# A nanobody against a stress-response A/B barrel protein

The surface we are looking at was mostly helical, with small hydrophobic side chains set among charged and polar ones. It belonged to a stress-response A/B barrel domain-containing protein from unclassified Actinomycetes, and the binder covering it was a nanobody. Every structure and binding effect you will hear about was computed, and none was measured.

The target sequence: MTISHVVMWHLKGETPAEKAVSAERVRSVLLPLVERIPQIISMTLHDSVVHEARNADLILLSEFASVDDLLAYQVHPDHEAAAAVIRSVTTDRVVGDWITGA

The starting nanobody, numbered sequentially rather than by an antibody scheme: QVQLVESGGGSVQAGGSLRLSCAASGKTDSIIAMGWFRQAPGKEREGVAALLTRSGSTYYADSVKGRFTVSLDNAKNTVYLQMNSLKPEDTALYYCAALVEYGPYSDGGNPFNYWGQGTQVTVSA

Modelled complex:
Amino acid sequence: MTISHVVMWHLKGETPAEKAVSAERVRSVLLPLVERIPQIISMTLHDSVVHEARNADLILLSEFASVDDLLAYQVHPDHEAAAAVIRSVTTDRVVGDWITGA
Amino acid sequence: QVQLVESGGGSVQAGGSLRLSCAASGKTDSIIAMGWFRQAPGKEREGVAALLTRSGSTYYADSVKGRFTVSLDNAKNTVYLQMNSLKPEDTALYYCAALVEYGPYSDGGNPFNYWGQGTQVTVSA
């Protein structure tokens, strides 16, 4: 049993090129956390391929051994540093958490 | 509702020590994490340390590892930050924060939903 953690964002930017810059900023601060926060089992970032208003621009998929490990990730001091950068390049955020392999 | 009151800030010379306290009051049985943050003038607020109240697990920013220790006194609902080997770059306003389960929505990627007023730490060369 694991916990899947999904975060979806709309990115700041008026053009696809500007949104790509925003996406790279998110990638640059989140992916290094995998090596610093051992509770992260996996973490990947995905660009949306459907560009409708209802679709997010960028999707995080991540996996944790338990809700406690997800909590440890979220409260980690290095996570706040990443979150601050992400807030500066995104306009909204939606989160889902569920049990995988139960 | 949870209220957080920091204390223990002050001035100290480099190499010295200070102990910060954060007393929590109100519906404290719903606190599942406590954290310390700091902000120096003209800089972004940064995480310093965090503690999970159920497991007692602690996490530190690289810049303070080995020098700072966060701990919890459950009986007093008080979290501490022991700061040793202080450096001038540790000068900042230090904030205590709590994550209250099912508390107010405080989105933006930072899970902590209650914050103290801050206590000033000044480290002179």

A script chose the mutations, and each design was built on and compared with the best so far, the current lead.

## CDR2 and CDR3 along the helical face

Leu52Asp, Tyr59Glu and Phe112Thr together left the nanobody a much weaker predicted binder. In CDR2, Leu52 had rested on the target's Leu71 and Ala72, and Tyr59 on Ala72 and His76, while Phe112 in CDR3 had covered Val75. The mutant could not be placed reliably, perhaps because two acids and a small threonine made poor cover for this largely nonpolar patch.

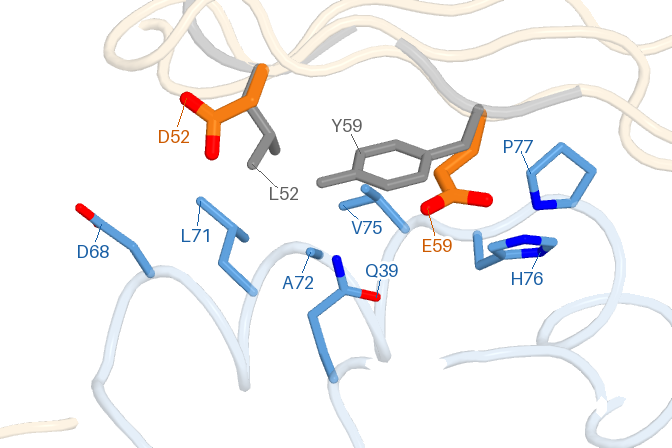
Tyr59Glu and Leu52Asp are overlaid on the earlier pose near target Leu71, Ala72 and His76, with old side chains gray, new ones orange and target residues blue. These views use one predicted model apiece and draw its polar contacts as dashes; the text counts only contacts that most of the models share.

For Ala33Phe, Gly108Tyr and Phe112Val, the predicted outcome against the current lead was a loss. Ala33 in CDR1 had only grazed the target's Val75, and the backbone of Gly108 in CDR3 had hydrogen-bonded to Arg87. Two small residues grew while the cover over Val75 shrank, and with no dependable pose we could not separate those effects.

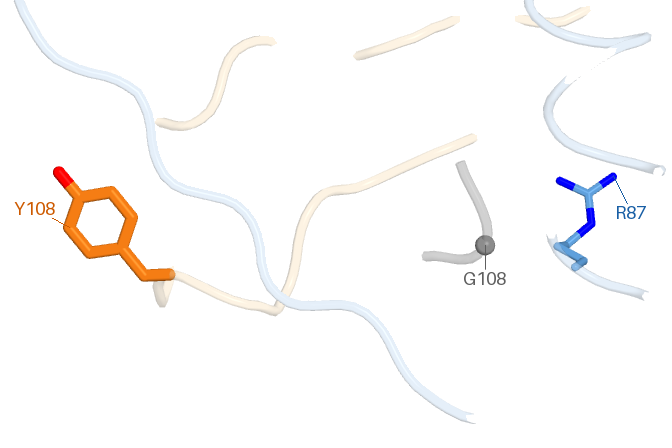
Gly108Tyr is overlaid on the earlier pose beside target Arg87.

A quick look at Leu52Gly: it seemed, in the prediction, to hurt binding badly. Glycine removed the side chain that had lain against the target's Leu71 and Ala72, and the binding pose became uncertain. As a lone mutation, it suggested that this hydrophobic contact helped anchor the nanobody.

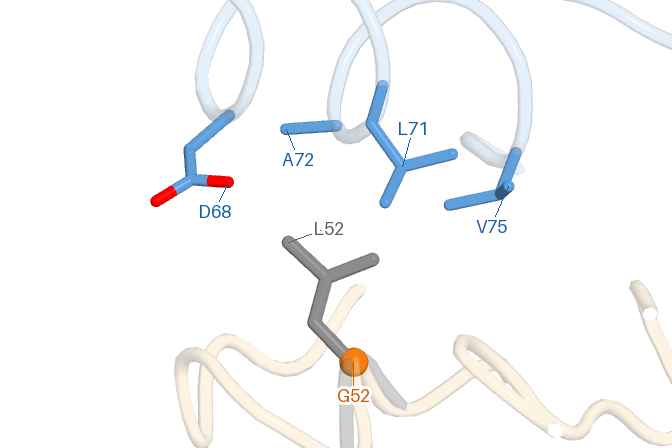
Leu52Gly is overlaid on the earlier pose near target Leu71 and Ala72.

Gly108Ala made the nanobody a far weaker binder in the model. One added methyl group, where the backbone had bonded to the target's Arg87, was enough to leave the complex unresolved. The loop may have needed a backbone shape that glycine adopts easily, or simply had no room.

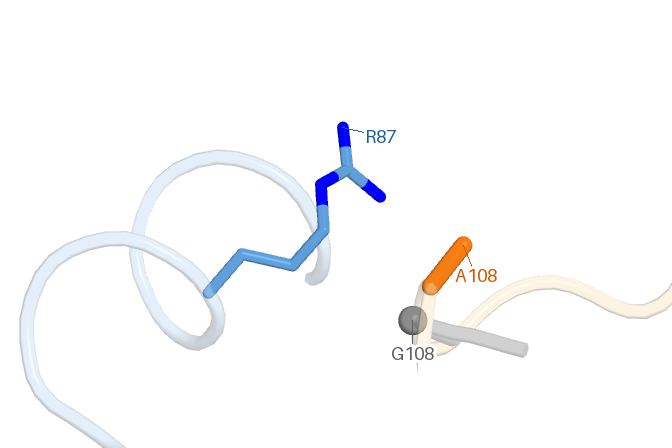
Gly108Ala is shown beside target Arg87.

With Leu52Asn, the computed result relative to the current lead was a large loss. Asparagine is close to leucine in size, but it offered a polar amide to the target's Leu71 and Ala72, and no trustworthy pose emerged. So filling the space was apparently not enough without nonpolar character.

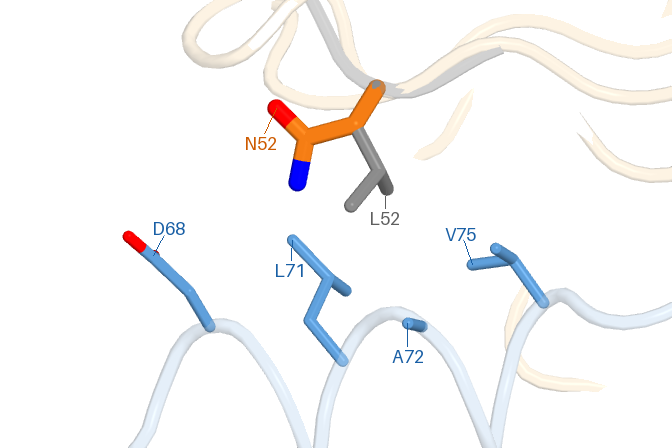
Leu52Asn is overlaid on the earlier pose near target Leu71 and Ala72.

Leu52Ala, Pro111Tyr and Phe112Leu, taken together, looked very damaging to predicted binding. Pro111 in CDR3 had sat against the target's Gln74 and Val75, and the new contacts could not be established. Shortening Leu52 fitted the earlier pattern, although either CDR3 mutation might have contributed.

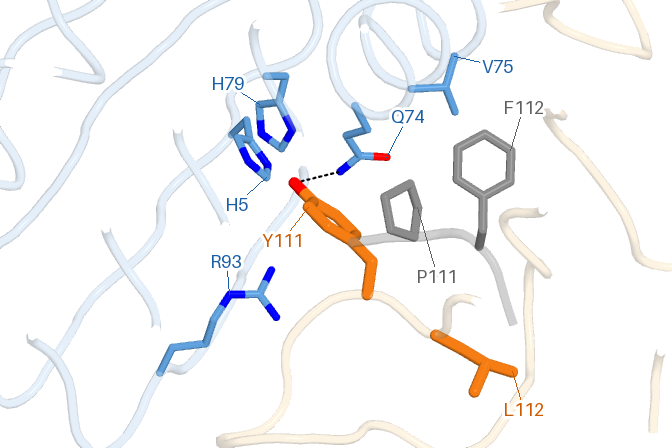
Pro111Tyr and Phe112Leu are shown near target Gln74, Val75 and His79.

Leu99Arg, Gly109Ser and Asn110Ser, all in CDR3, produced a stronger predicted binder, which became the current lead. Leu99 had hardly reached the target, whereas arginine lay against Leu71 and hydrogen-bonded to Gln74, a good use of a long carbon chain with a polar tip. Ser109 settled against the target's Arg87, which glycine had only brushed. In exchange, Ser110 gave up asparagine's hydrogen bond to Glu80, and Gly108 lost its bond to Arg87. The new contacts presumably outweighed those losses, but the credit belonged to the set.

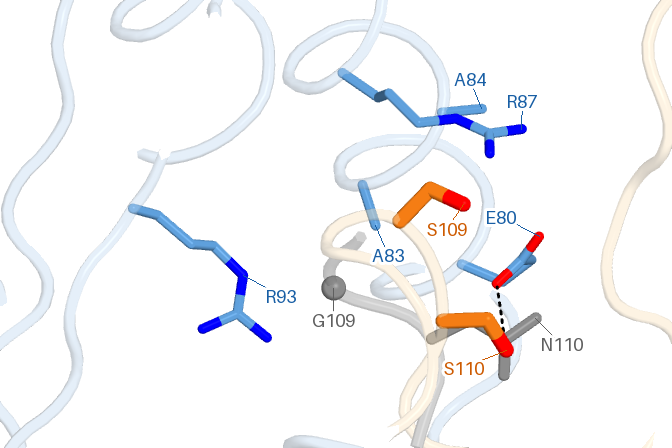
Gly109Ser and Asn110Ser are shown near target Glu80 and Arg87.

## The contacts around Ala72 and Val75

For Leu52Tyr, Tyr59Asp and Arg99Thr, the modelled outcome against this lead was a heavy loss, with no credible pose. All three original residues had touched the target between Leu71 and His76. Tyrosine may have crowded the leucine's site, while aspartate and threonine were probably too short to replace the other contacts.

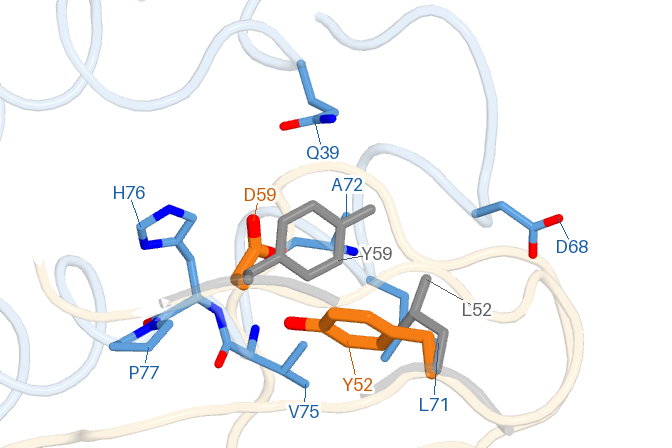
Leu52Tyr and Tyr59Asp are overlaid on the earlier pose near target Leu71, Ala72 and His76.

Tyr59Phe appeared about neutral for predicted binding, and the lead kept its tyrosine. Phenylalanine lay on the target's Ala72 and His76 just as tyrosine had, so at this stage the ring seemed to do the work without the hydroxyl.

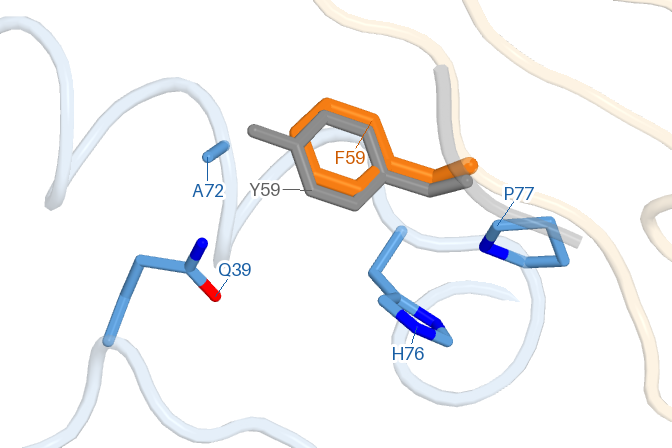
Tyr59Phe is shown near target Ala72 and His76.

Ile32Leu, Ser109Asn and Phe112Tyr left the nanobody a stronger binder by prediction, and all three were carried forward. Tyr112 kept the ring on the target's Val75, added a hydrogen bond to its backbone, presumably through the hydroxyl, and also contacted Glu80. Position 109 moved from the target's Arg87 to a hydrogen bond with Arg93. In CDR1, Leu32 touched Leu71 less than isoleucine had, while framework Asp62 picked up a salt bridge to the target's Arg36. The added polar contacts could explain the gain, though no mutation was tested alone.

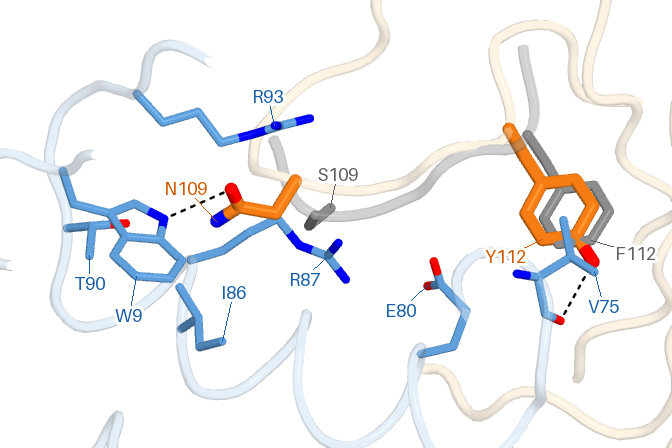
Ser109Asn and Phe112Tyr are shown near target Val75, Glu80, Arg87 and Arg93.

For Arg54Glu in CDR2, the computed comparison with the current lead was a wash, and arginine stayed. Arg54 had formed a salt bridge with the target's Asp68 at the start, but by now it had no persistent contact. Glutamate brought a like charge near Asp68 at no evident cost, perhaps because this edge was open to water.

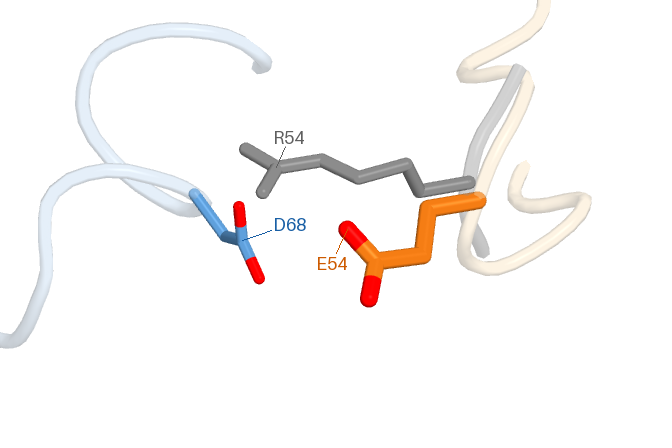
Arg54Glu is shown beside target Asp68.

Next, Ala50Leu, Tyr59Phe and Arg99Gln seemed to hurt predicted binding severely, and the pose was no longer reliable. Tyr59Phe had been tolerated in an earlier lead, so suspicion fell on the other two. Ala50 in CDR2 had sat against the target's Val75, where leucine may not have fitted, and glutamine may not have matched arginine's reach to Leu71 and Gln74.

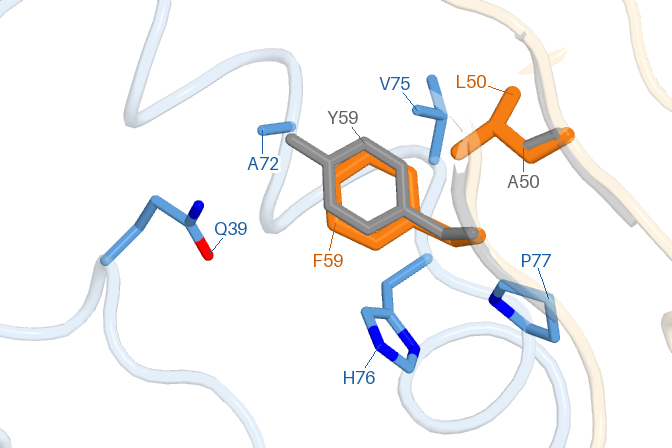
Tyr59Phe and Ala50Leu are overlaid on the earlier pose near target Ala72, Val75 and His76.

Leu32His, Ala50Asp and Tyr59Asp gave a much weaker modelled binder that could not be positioned with any certainty. Leu32 had made only glancing contact with the target's Leu71. The aspartates were likelier causes, since they put charges where a methyl group had met Val75 and a ring had met Ala72 and His76.

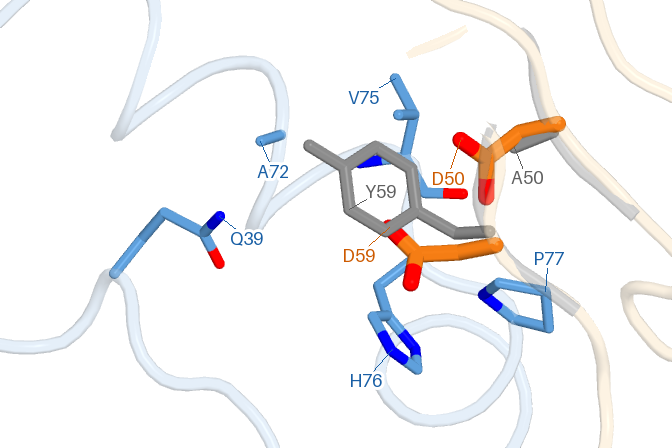
Tyr59Asp and Ala50Asp are shown near target Ala72, Val75 and His76.

## CDR3 at Glu80 and Arg87, and the neighbouring loops

For Pro111Gly, the predicted outcome against the current lead was a large gain, and this design took its place. Proline's contacts with the target's Gln74 and Val75 disappeared, and the glycine backbone hydrogen-bonded to Glu80. Proline lacks a backbone NH, so glycine supplied both a donor and, plausibly, the freedom to aim it. Elsewhere, the binder's Leu32 closed onto Leu71 and Asp107 onto Arg87, while framework Arg45 no longer sat near that like-charged Arg87. Asn109 lost its bond to Arg93, and the interface as a whole seemed to have resettled.

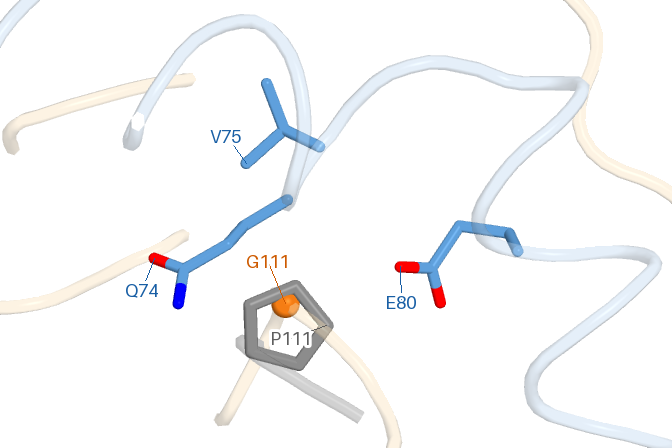
Pro111Gly is shown near target Gln74, Val75 and Glu80.

Tyr59Trp appeared to hurt binding in the calculation. By now Tyr59 was also hydrogen-bonding to the target's Gln39. Tryptophan kept the contacts with Ala72 and His76 but lost that bond, even as Asn109 regained its own to Arg93. Since phenylalanine had been neutral before the Gln39 bond appeared, either the missing bond or the bulkier ring could have been responsible.

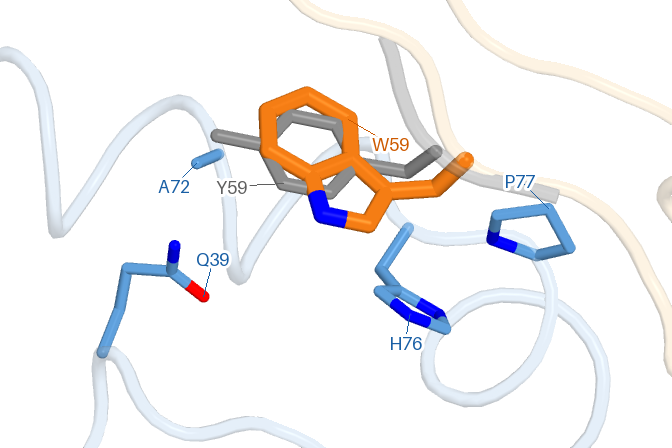
Tyr59Trp is shown near target Gln39, Ala72 and His76.

Ala33Ser left the nanobody a weaker predicted binder. Ala33 had come to rest on the target's Val75, and serine kept that contact, so the reason was not obvious. A hydroxyl against a nonpolar surface may have been costly, and the binder's Arg45 was again close to the target's Arg87.

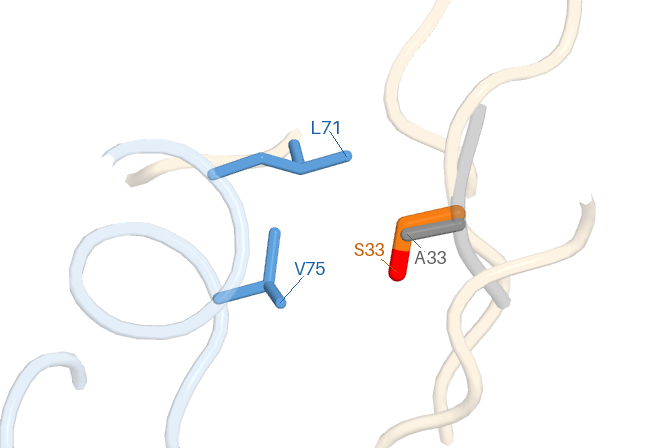
Ala33Ser is shown near target Leu71 and Val75.

With Asp107Thr, Gly108Val and Tyr112Asn, the computed outcome against the current lead was a large loss. Thr107 lost aspartate's salt bridge to the target's Arg87, and Val108 lost the backbone bond that glycine had by then formed with Arg93. Asn112 gave up Val75 and only skimmed Glu80. The binder's Ala33, Tyr59 and Arg99 also lost contacts, suggesting that this stretch of CDR3 had helped seat the other loops.

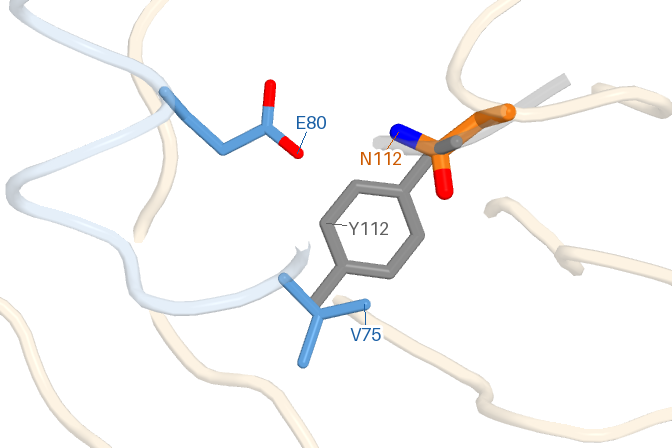
Tyr112Asn is shown near target Val75 and Glu80.

## The interface as a whole

The best design overall was the one that introduced Pro111Gly. It differed from the start by Ile32Leu, Leu99Arg, Gly109Asn, Asn110Ser, Pro111Gly and Phe112Tyr, and it was predicted to bind far better, in a well-defined pose.

Its sequence: QVQLVESGGGSVQAGGSLRLSCAASGKTDSILAMGWFRQAPGKEREGVAALLTRSGSTYYADSVKGRFTVSLDNAKNTVYLQMNSLKPEDTALYYCAARVEYGPYSDGNSGYNYWGQGTQVTVSA

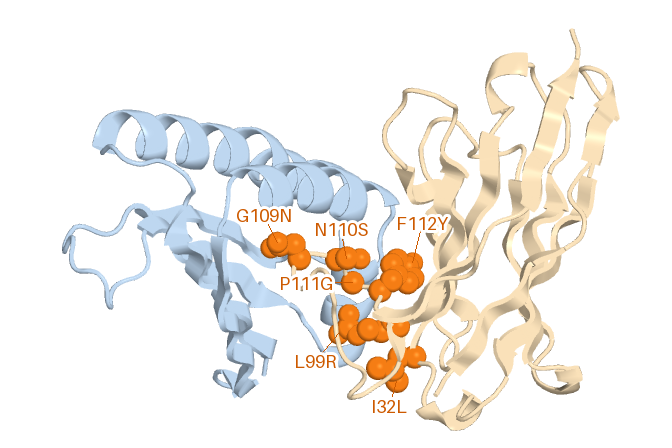
The final complex is shown with the target pale blue, the binder pale orange and side chains that differ from the start as orange spheres.

So what did this target want? Over its Leu71, Ala72 and Val75, the predictions favored close nonpolar cover: leucine at binder position 52, supported by Leu32 and small alanines at 33 and 50. They favored tyrosines at 59 and 112, each pairing ring contact with a hydrogen bond, and a long Arg99 spanning the target's Leu71 and Gln74.

Further along, the predictions favored a polar, glycine-rich CDR3. The binder's Asp107 paired with Arg87, the Gly108 backbone met Arg93, and Asn109 finally bonded to Trp9 while resting on Ala83 and Ile86. Ser110 and the Gly111 backbone both bonded to the target's Glu80, which framework Phe37 also touched.

What the predictions advised against was shrinking Leu52 or making it polar, adding a side chain at 108, and keeping proline at 111. Serine at 33 and tryptophan at 59 also fared worse, as did every combination that put acids over the hydrophobic patch.